# A nanobody against a Pseudomonadaceae GNAT acetyltransferase

The nanobody covered a patch of this GNAT-family acetyltransferase where a helix ends in a proline- and tryptophan-bearing loop, alongside strand residues and acidic loops. Every structure and binding outcome here came from computational prediction, and none from an experiment.

Target: MTVVYRQAGLADLEVLTGFNAGLQRDQGSPQPLAEAALRQRLADWLSKGDYQAILAERDGRPVGYALYRLEDERIFLRHLYVVPGARRQGLGRAFYRHLQDEVWPAGWPVQLNVLAANSRGQAFWAAMGFETYCLTLRQAR

Starting nanobody: QVQLVESGGGLVQAEGSLRLSCLVSGDIPSIVLAGWYRQAPGKQREFVARIMNNGRITYADSVRGRFTISKDNSKKTLYLQMGSLQPEDTAVYYCRLVTRNTYWGQGTQVTVSS

Folding the sequences together gives this model.
């Protein structure tokens, strides 16, 4: 069961948009964006060149993606998504380790955000060795 | 094997200019960023300038507007054009290259006399 990782770009925008919609749904986003807005945001991120996207493929079929940005000697991981059918096979962990071992500069710290309501995501990242760095607090008016 | 060799340092009077070069040799994997650091006597090495692989350039506040970083991929060379030099710019200047790994040059001395 071999997974291949490759750079993704604007030619992959349809696939990336579908995965982003799945990620948004799975993490329980309180104000989800419509698919057209997700597509436009991804297109903007990729065309400006600040964000890099990696597709994970199995048997030539996309099964997940990562979206990240290199900052001042730090990595911001904005998205990591694996299709439901591949999750219990450890693909999420394998994908993250691929980014660490093959893609990102060695020794750079990695930062990400997880929604407070996303307990599964929080548990996943804690198991990967992440610790809480800060909390974003909101007051409804 | 990757090697970085700096050149172009020397003695210059205040308000003068120098252009540093960093020749990159060897079999180089994908570059994430390239940049310049400097170390004055008795001080820690400090950031000067860098170019990210997407073309974004960042300068330390102390050199912004006076120094210009550039690169020539065909010559595998990174440059630092230093203008309006002051005695406080006196330091050993180091070239840095980041791929999966970080590489440093041996440094070139810049001395600015008043």
């Amino acid at each position: 069961m071999t997974v291949v990782y490759r750079q993704a770009g604007l030619a992959d925008l349809e696939v990336l948009t579908g995965f982003n919609a799945g990620l948004q749904r799975d993490q329980g986003s309180p104000q989800p964006l419509a698919e057209a807005a997700l597509r436009q945001r991804l297109a903007d991120w990729l065309s400006k060149g600040d964000y890099q996207a990696i597709l994970a493929e199995r048997d030539g079929r996309p099964v997940g993606y990562a979206l990240y940005r290199l900052e001042d000697e730090r990595i911001f991981l904005r998205h990591l998504y694996v299709v439901p059918g591949a999750r219990r096979q450890g693909l999420g962990r394998a994908f993250y380790r691929h980014l660490q071992d093959e893609v990102w500069p060695a020794g750079w710290p990695v930062q990400l955000n997880v929604l407070a309501a996303n307990s599964r995501g929080q548990a996943f990242w804690a198991a990967m060795g992440f610790e809480t760095y800060c909390l974003t607090l909101r007051q409804a008016r | 094997q990757v090697q970085l060799v700096e050149s172009g340092g020397g003695l210059v009077q205040a308000e003068g200019s120098l252009r540093l070069s960093c020749l990159v040799s060897g079999d180089i994997p994908s570059i994430v960023l390239a940049g310049w650091y400097r170390q004055a006597p008795g001080k820690q090495r400090e950031f000067v300038a860098r170019i990210m692989n997407n073309g974004r350039i960042t300068y330390a506040d102390s050199v912004r507007g006076r120094f210009t970083i550039s690169k020539d991929n065909s010559k595998k060379t990174l440059y630092l054009q230093m203008g309006s030099l002051q005695p406080e710019d006196t330091a050993v200047y180091y070239c840095r290259l980041v791929t999966r790994n970080t590489y440093w040059g041996q440094g070139t001395q810049v001395t600015v006399s008043s």

Numbering runs sequentially along each chain rather than following an antibody scheme. Mutations were always in the binder, and each step was compared with the working design, the best up to that point.

## CDR3 and the helix end

Step 1 made Arg96Lys and Arg100Lys. Binder Arg96 had formed a salt bridge with target Glu73. Binder Arg100 had hydrogen-bonded to the target backbone at Asp101, Trp104 and Ala106, and lain against Asp101 and Glu102. Predicted affinity was essentially unchanged, and the working design stayed. The lysines preserved these contacts, with Lys100 also reaching target Gln100. Either long cation probably suits the exposed carbonyls at a helix end.

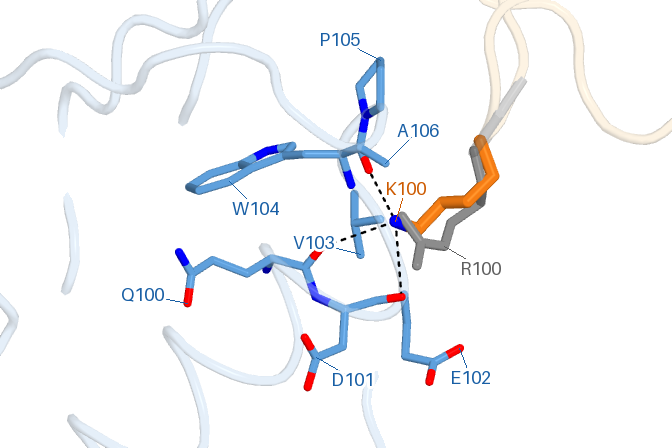
Arg100Lys beside target Gln100 to Ala106, with the old side chain gray, the new one orange and the target blue. Dashes in these pictures mark polar contacts in a single prediction; the text counts only contacts that most of the models share.

Step 2 paired Val32Trp with Arg100Tyr, replacing a valine that rested on target Leu70, Pro105 and Trp108, and the arginine at the helix end. It scored far below the working design. The model could not place the binder reliably; crowding by tryptophan or the lost charge could be responsible.

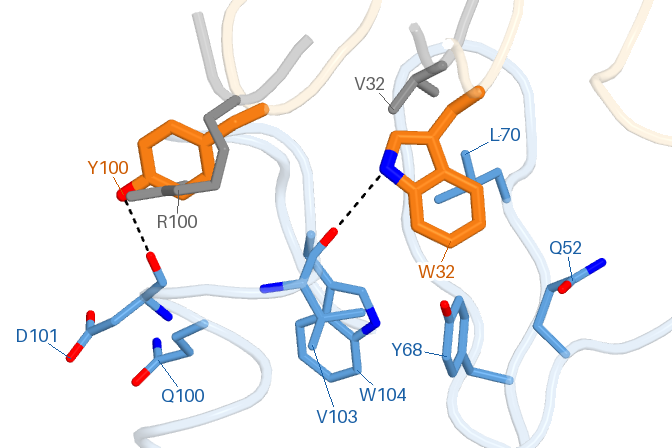
Val32Trp and Arg100Tyr with target Leu70, Asp101 and Trp104.

In step 3, Arg100Tyr accompanied Arg56Met, which removed a hydrogen bond to the backbone of target Leu70. Predicted affinity was much lower and the pose uncertain. Both mutations gave up cations facing an acidic surface, a plausible cost.

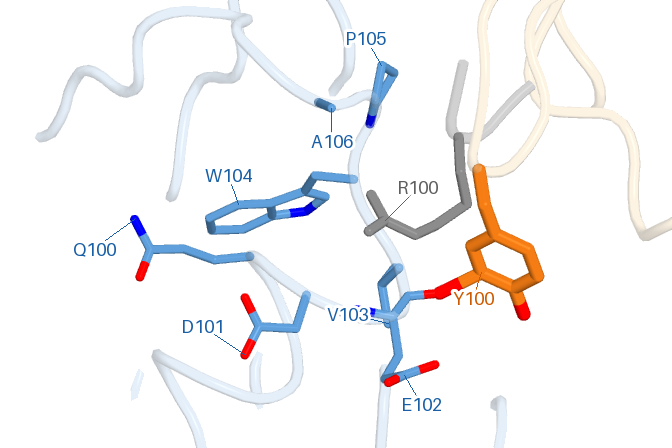
Arg100Tyr near target Gln100 to Ala106.

Step 4 combined Arg100Lys at the helix end with Val98Ile, where the valine sat against target Pro105. The pair scored far lower, with no dependable pose. Since Lys100 had been tolerated in step 1, suspicion fell on isoleucine, whose extra carbon may not fit.

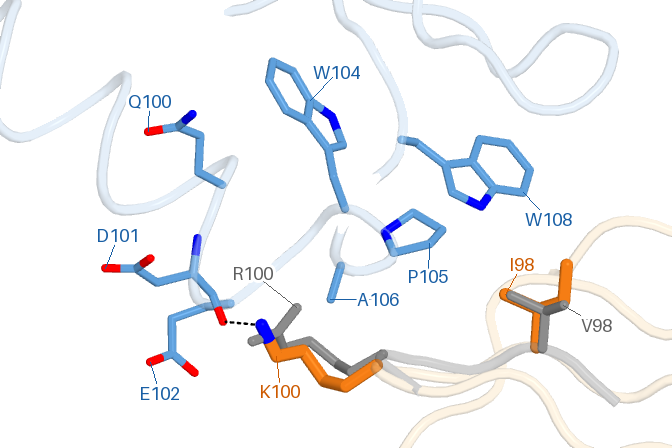
Val98Ile and Arg100Lys near target Asp101, Pro105 and Trp108.

## The tryptophan patch and acidic loops

Leu33Phe and Asn54Leu made up step 5. The leucine had touched target Trp108, and the asparagine had hydrogen-bonded to target Asp50. Predicted affinity was lower, and the binder's position was unresolved. Leucine cannot supply that side-chain bond, though the phenyl ring may also have fitted poorly.

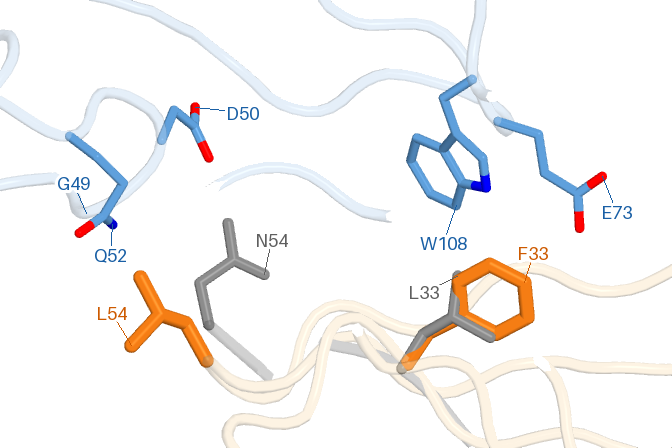
Leu33Phe and Asn54Leu laid onto the earlier pose, near target Asp50 and Trp108.

Step 6 introduced Arg50Tyr, at a salt bridge to target Asp72, and Arg100Ile, at the helix end. This variant scored below the working design and had no settled pose. Losing two charges that faced acidic residues was a likely cause.

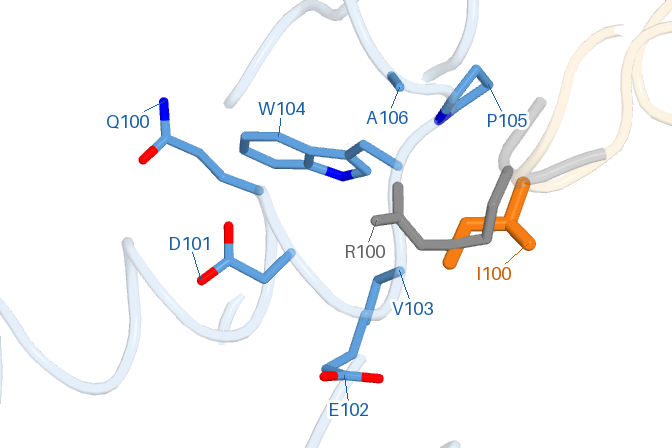
Arg100Ile near target Gln100 to Ala106.

Step 7 put Arg96Lys, at the bridge to target Glu73, with Val98Phe, at the contact with target Pro105. Predicted affinity came out far lower, and docking was uncertain. Lys96 had been tolerated earlier, so the bulky phenylalanine was the likelier problem.

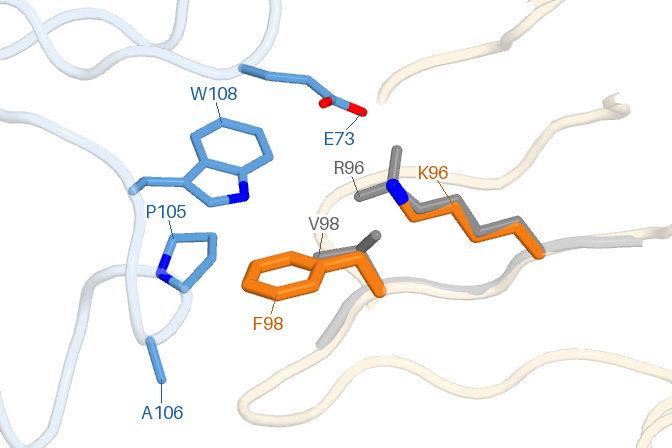
Arg96Lys and Val98Phe laid onto the earlier pose, near target Glu73 and Pro105.

Arg50His and Arg100Ile, in step 8, revisited the arginines facing target Asp72 and the helix end. The result scored far below the working design, without a reliable pose. It differed from step 6 only at binder position 50, suggesting that short, mostly neutral histidine was a poorer substitute than tyrosine.

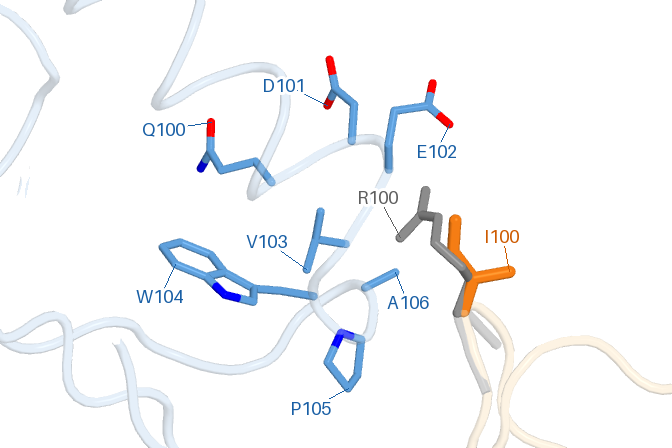
Arg100Ile laid onto the earlier pose, near target Gln100 to Ala106.

## CDR1 and the surrounding contacts

Step 9 made Pro29Ser and Ala34Met, at CDR1 positions with no consistent target contact. The variant scored above the starting nanobody and became the working design. Neither new residue engaged the target, but binder Leu33 gained a contact with target Glu73, while binder Arg100 stopped packing against target Asp101. A change in loop shape is possible, though the contacts did not explain the gain.

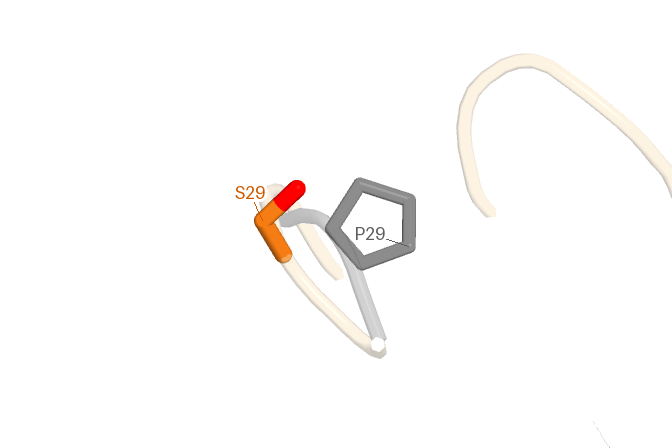
Pro29Ser, with the old binder laid onto the new pose and no target residue close enough to draw.

Step 10 tried Leu33Tyr and Arg100Met. The leucine lay against target Glu73 and Trp108, and the arginine still bonded to the helix end. Predicted affinity was far lower, with no trustworthy placement. Methionine has length but no side-chain hydrogen-bond donor, and tyrosine may have crowded its neighbours.

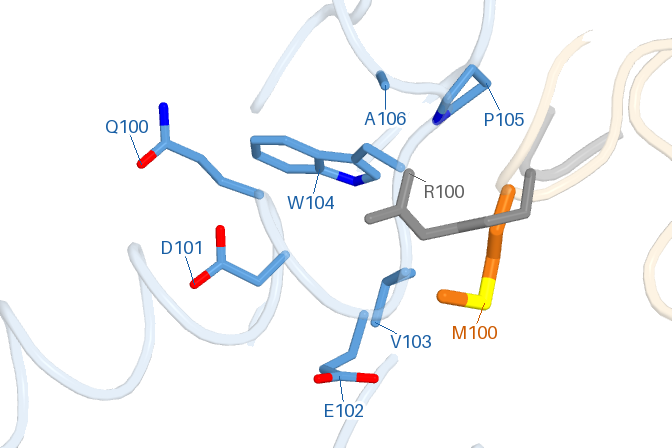
Arg100Met near target Gln100 to Ala106.

In step 11, Val98Ala shortened a residue now touching target Pro105 and Trp108, while Arg100Gln replaced the cation at the helix end. The pair scored much lower and left the pose undefined. Alanine may have underfilled its site, and glutamine offers hydrogen bonds without charge.

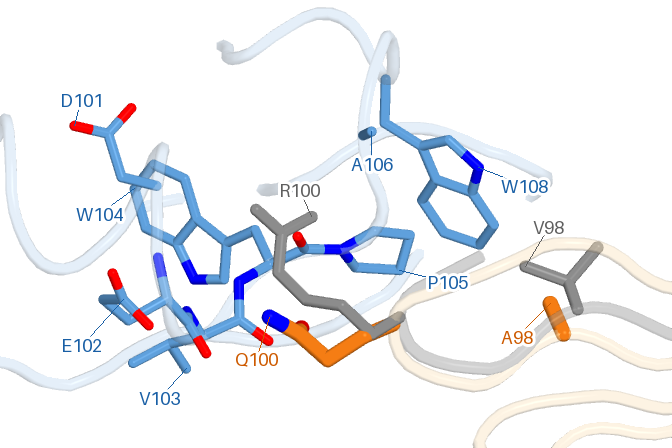
Val98Ala and Arg100Gln near target Asp101, Pro105 and Trp108.

Step 12 joined Arg50His to Val98Leu. That arginine now bridged to target Glu73, and the valine met target Pro105 and Trp108. Predicted affinity dropped far lower, and no clear pose emerged. The lost bridge or leucine's different shape could account for it.

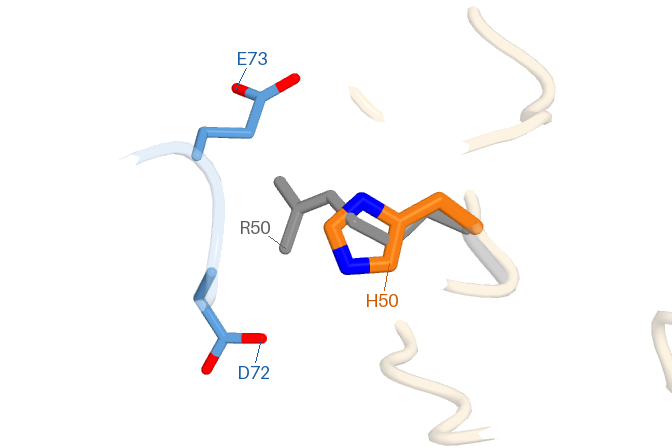
Arg50His laid onto the earlier pose, near target Asp72 and Glu73.

Step 13 applied Leu33Arg, beside target Glu73 and Trp108, and Arg100Ile, at the helix end. It scored far below the working design, with placement uncertain. A new cation in CDR1 apparently could not make up for the one removed from CDR3, and may itself have been disruptive.

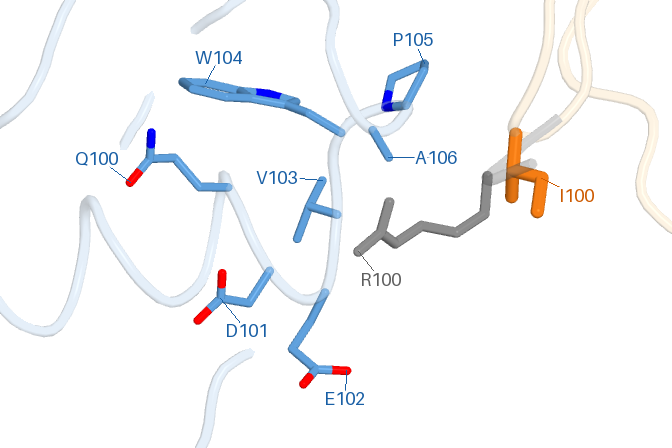
Arg100Ile near target Gln100 to Ala106.

## CDR2 and the interface rim

Step 14 made Met52Glu and Asn101Leu. The methionine only grazed target Leu70 and Glu71, and the asparagine had no lasting contact. Predicted affinity was higher, so both mutations were carried forward. Binder Glu52 settled against target Leu70, while Leu101 stayed out of contact. Binder Asn53 gained a hydrogen bond to target Gln52; binder Asn54 leaned on the same glutamine and bonded to the backbone of target Gly49. Binder Val32 and Leu33 lost target Trp108, and Leu33 also lost Glu73. Better seating of CDR2 may have outweighed these losses, though neither mutation was tested alone.

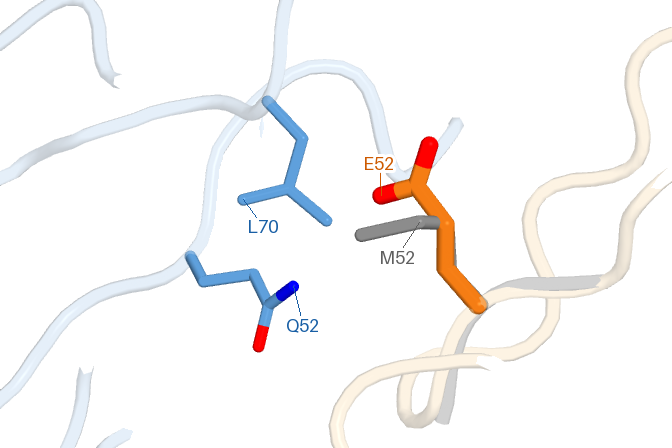
Met52Glu near target Gln52 and Leu70, with the old binder laid onto the new pose.

Ile28Val and Thr102Asp, in step 15, changed two residues without regular target contacts. This variant scored above the working design and replaced it. The only added contact was binder Arg50 packing against target Asp72, so the reason remained unclear.

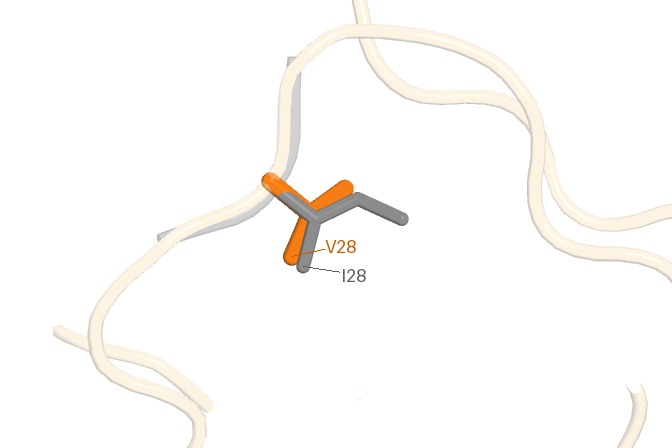
Ile28Val, with no target residue close enough to draw.

Step 16 combined Asn53Lys, at the hydrogen bond to target Gln52, with Arg100Glu, where the arginine bonded to the target backbone at Gln100, Asp101 and Trp104. Predicted affinity was much lower and the pose unresolved. Glutamate would probably be repelled by the carbonyls and acids there, and lysine may have disturbed CDR2.

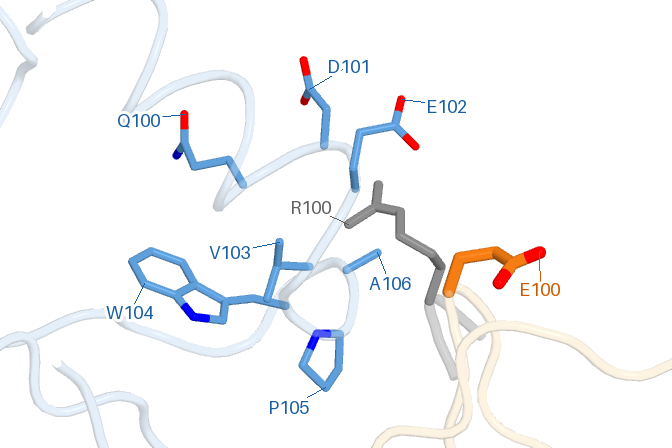
Arg100Glu laid onto the earlier pose, near target Gln100 to Ala106.

Step 17 brought Ser29Phe, at a position without steady contact, and Glu52Met, which reverted the residue resting on target Leu70. It scored far lower. Met52 still touched Leu70, but the pose shifted. Binder Arg50 traded its backbone bond and packing with target Asp72 for a salt bridge, binder Arg56 also bridged to Asp72, and binder Asn53 lost target Gln52. The added bridges apparently did not compensate for the shift, which either mutation could have caused.

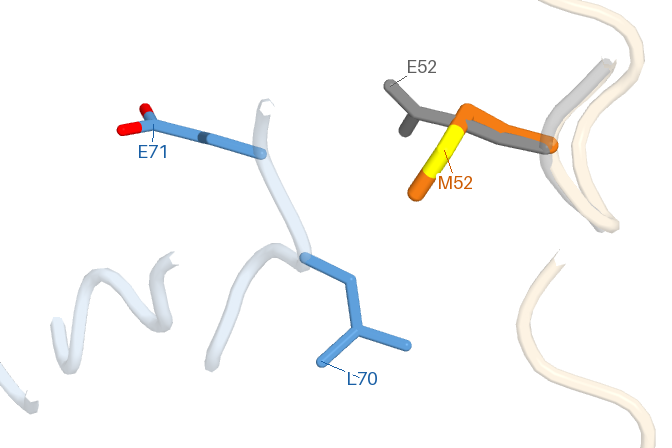
Glu52Met near target Leu70 and Glu71, with the old binder laid onto the new pose.

Step 18 paired Asn54Arg, at the contacts with target Gly49 and Gln52, with Arg100Ser, at the helix end. Predicted affinity was far lower, with no convincing pose. Serine was probably too short to reach the carbonyls, and arginine perhaps too long for the CDR2 site.

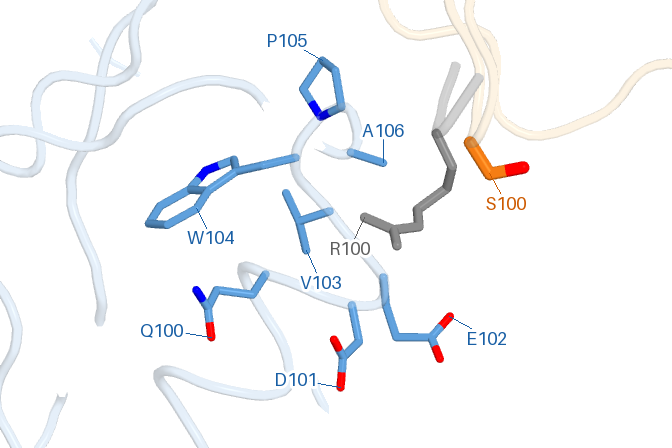
Arg100Ser laid onto the earlier pose, near target Gln100 to Ala106.

## The resulting interface

The best design came from step 15 and carried Ile28Val, Pro29Ser, Ala34Met, Met52Glu, Asn101Leu and Thr102Asp. Its predicted affinity was far higher than the starting nanobody's, and its interface was modelled with confidence.

Final nanobody: QVQLVESGGGLVQAEGSLRLSCLVSGDVSSIVLMGWYRQAPGKQREFVARIENNGRITYADSVRGRFTISKDNSKKTLYLQMGSLQPEDTAVYYCRLVTRLDYWGQGTQVTVSS

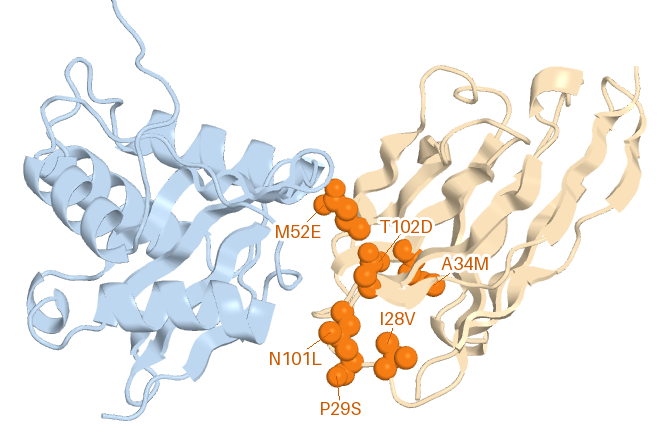
The final complex, with the target pale blue, the binder pale orange and side chains that differ from the start as orange spheres.

## What this target wants

The predictions favored a long cation at binder position 100, arginine or lysine, to meet the target backbone at Gln100, Asp101 and Trp104. They also favored Arg50 at target Asp72, a cation at binder 96 for target Glu73, and compact valines at binder 32 and 98 against target Pro105. In CDR2, they favored Glu52 on target Leu70, with Asn53 and Asn54 engaging target Gln52 and Gly49.

They argued against neutral or acidic residues at binder 100, resizing Val98, and aromatics at binder 32 or 33, although all such mutations came in pairs and individual blame is an inference. The predicted gains came from mutating residues with little or no target contact while keeping the charged anchors.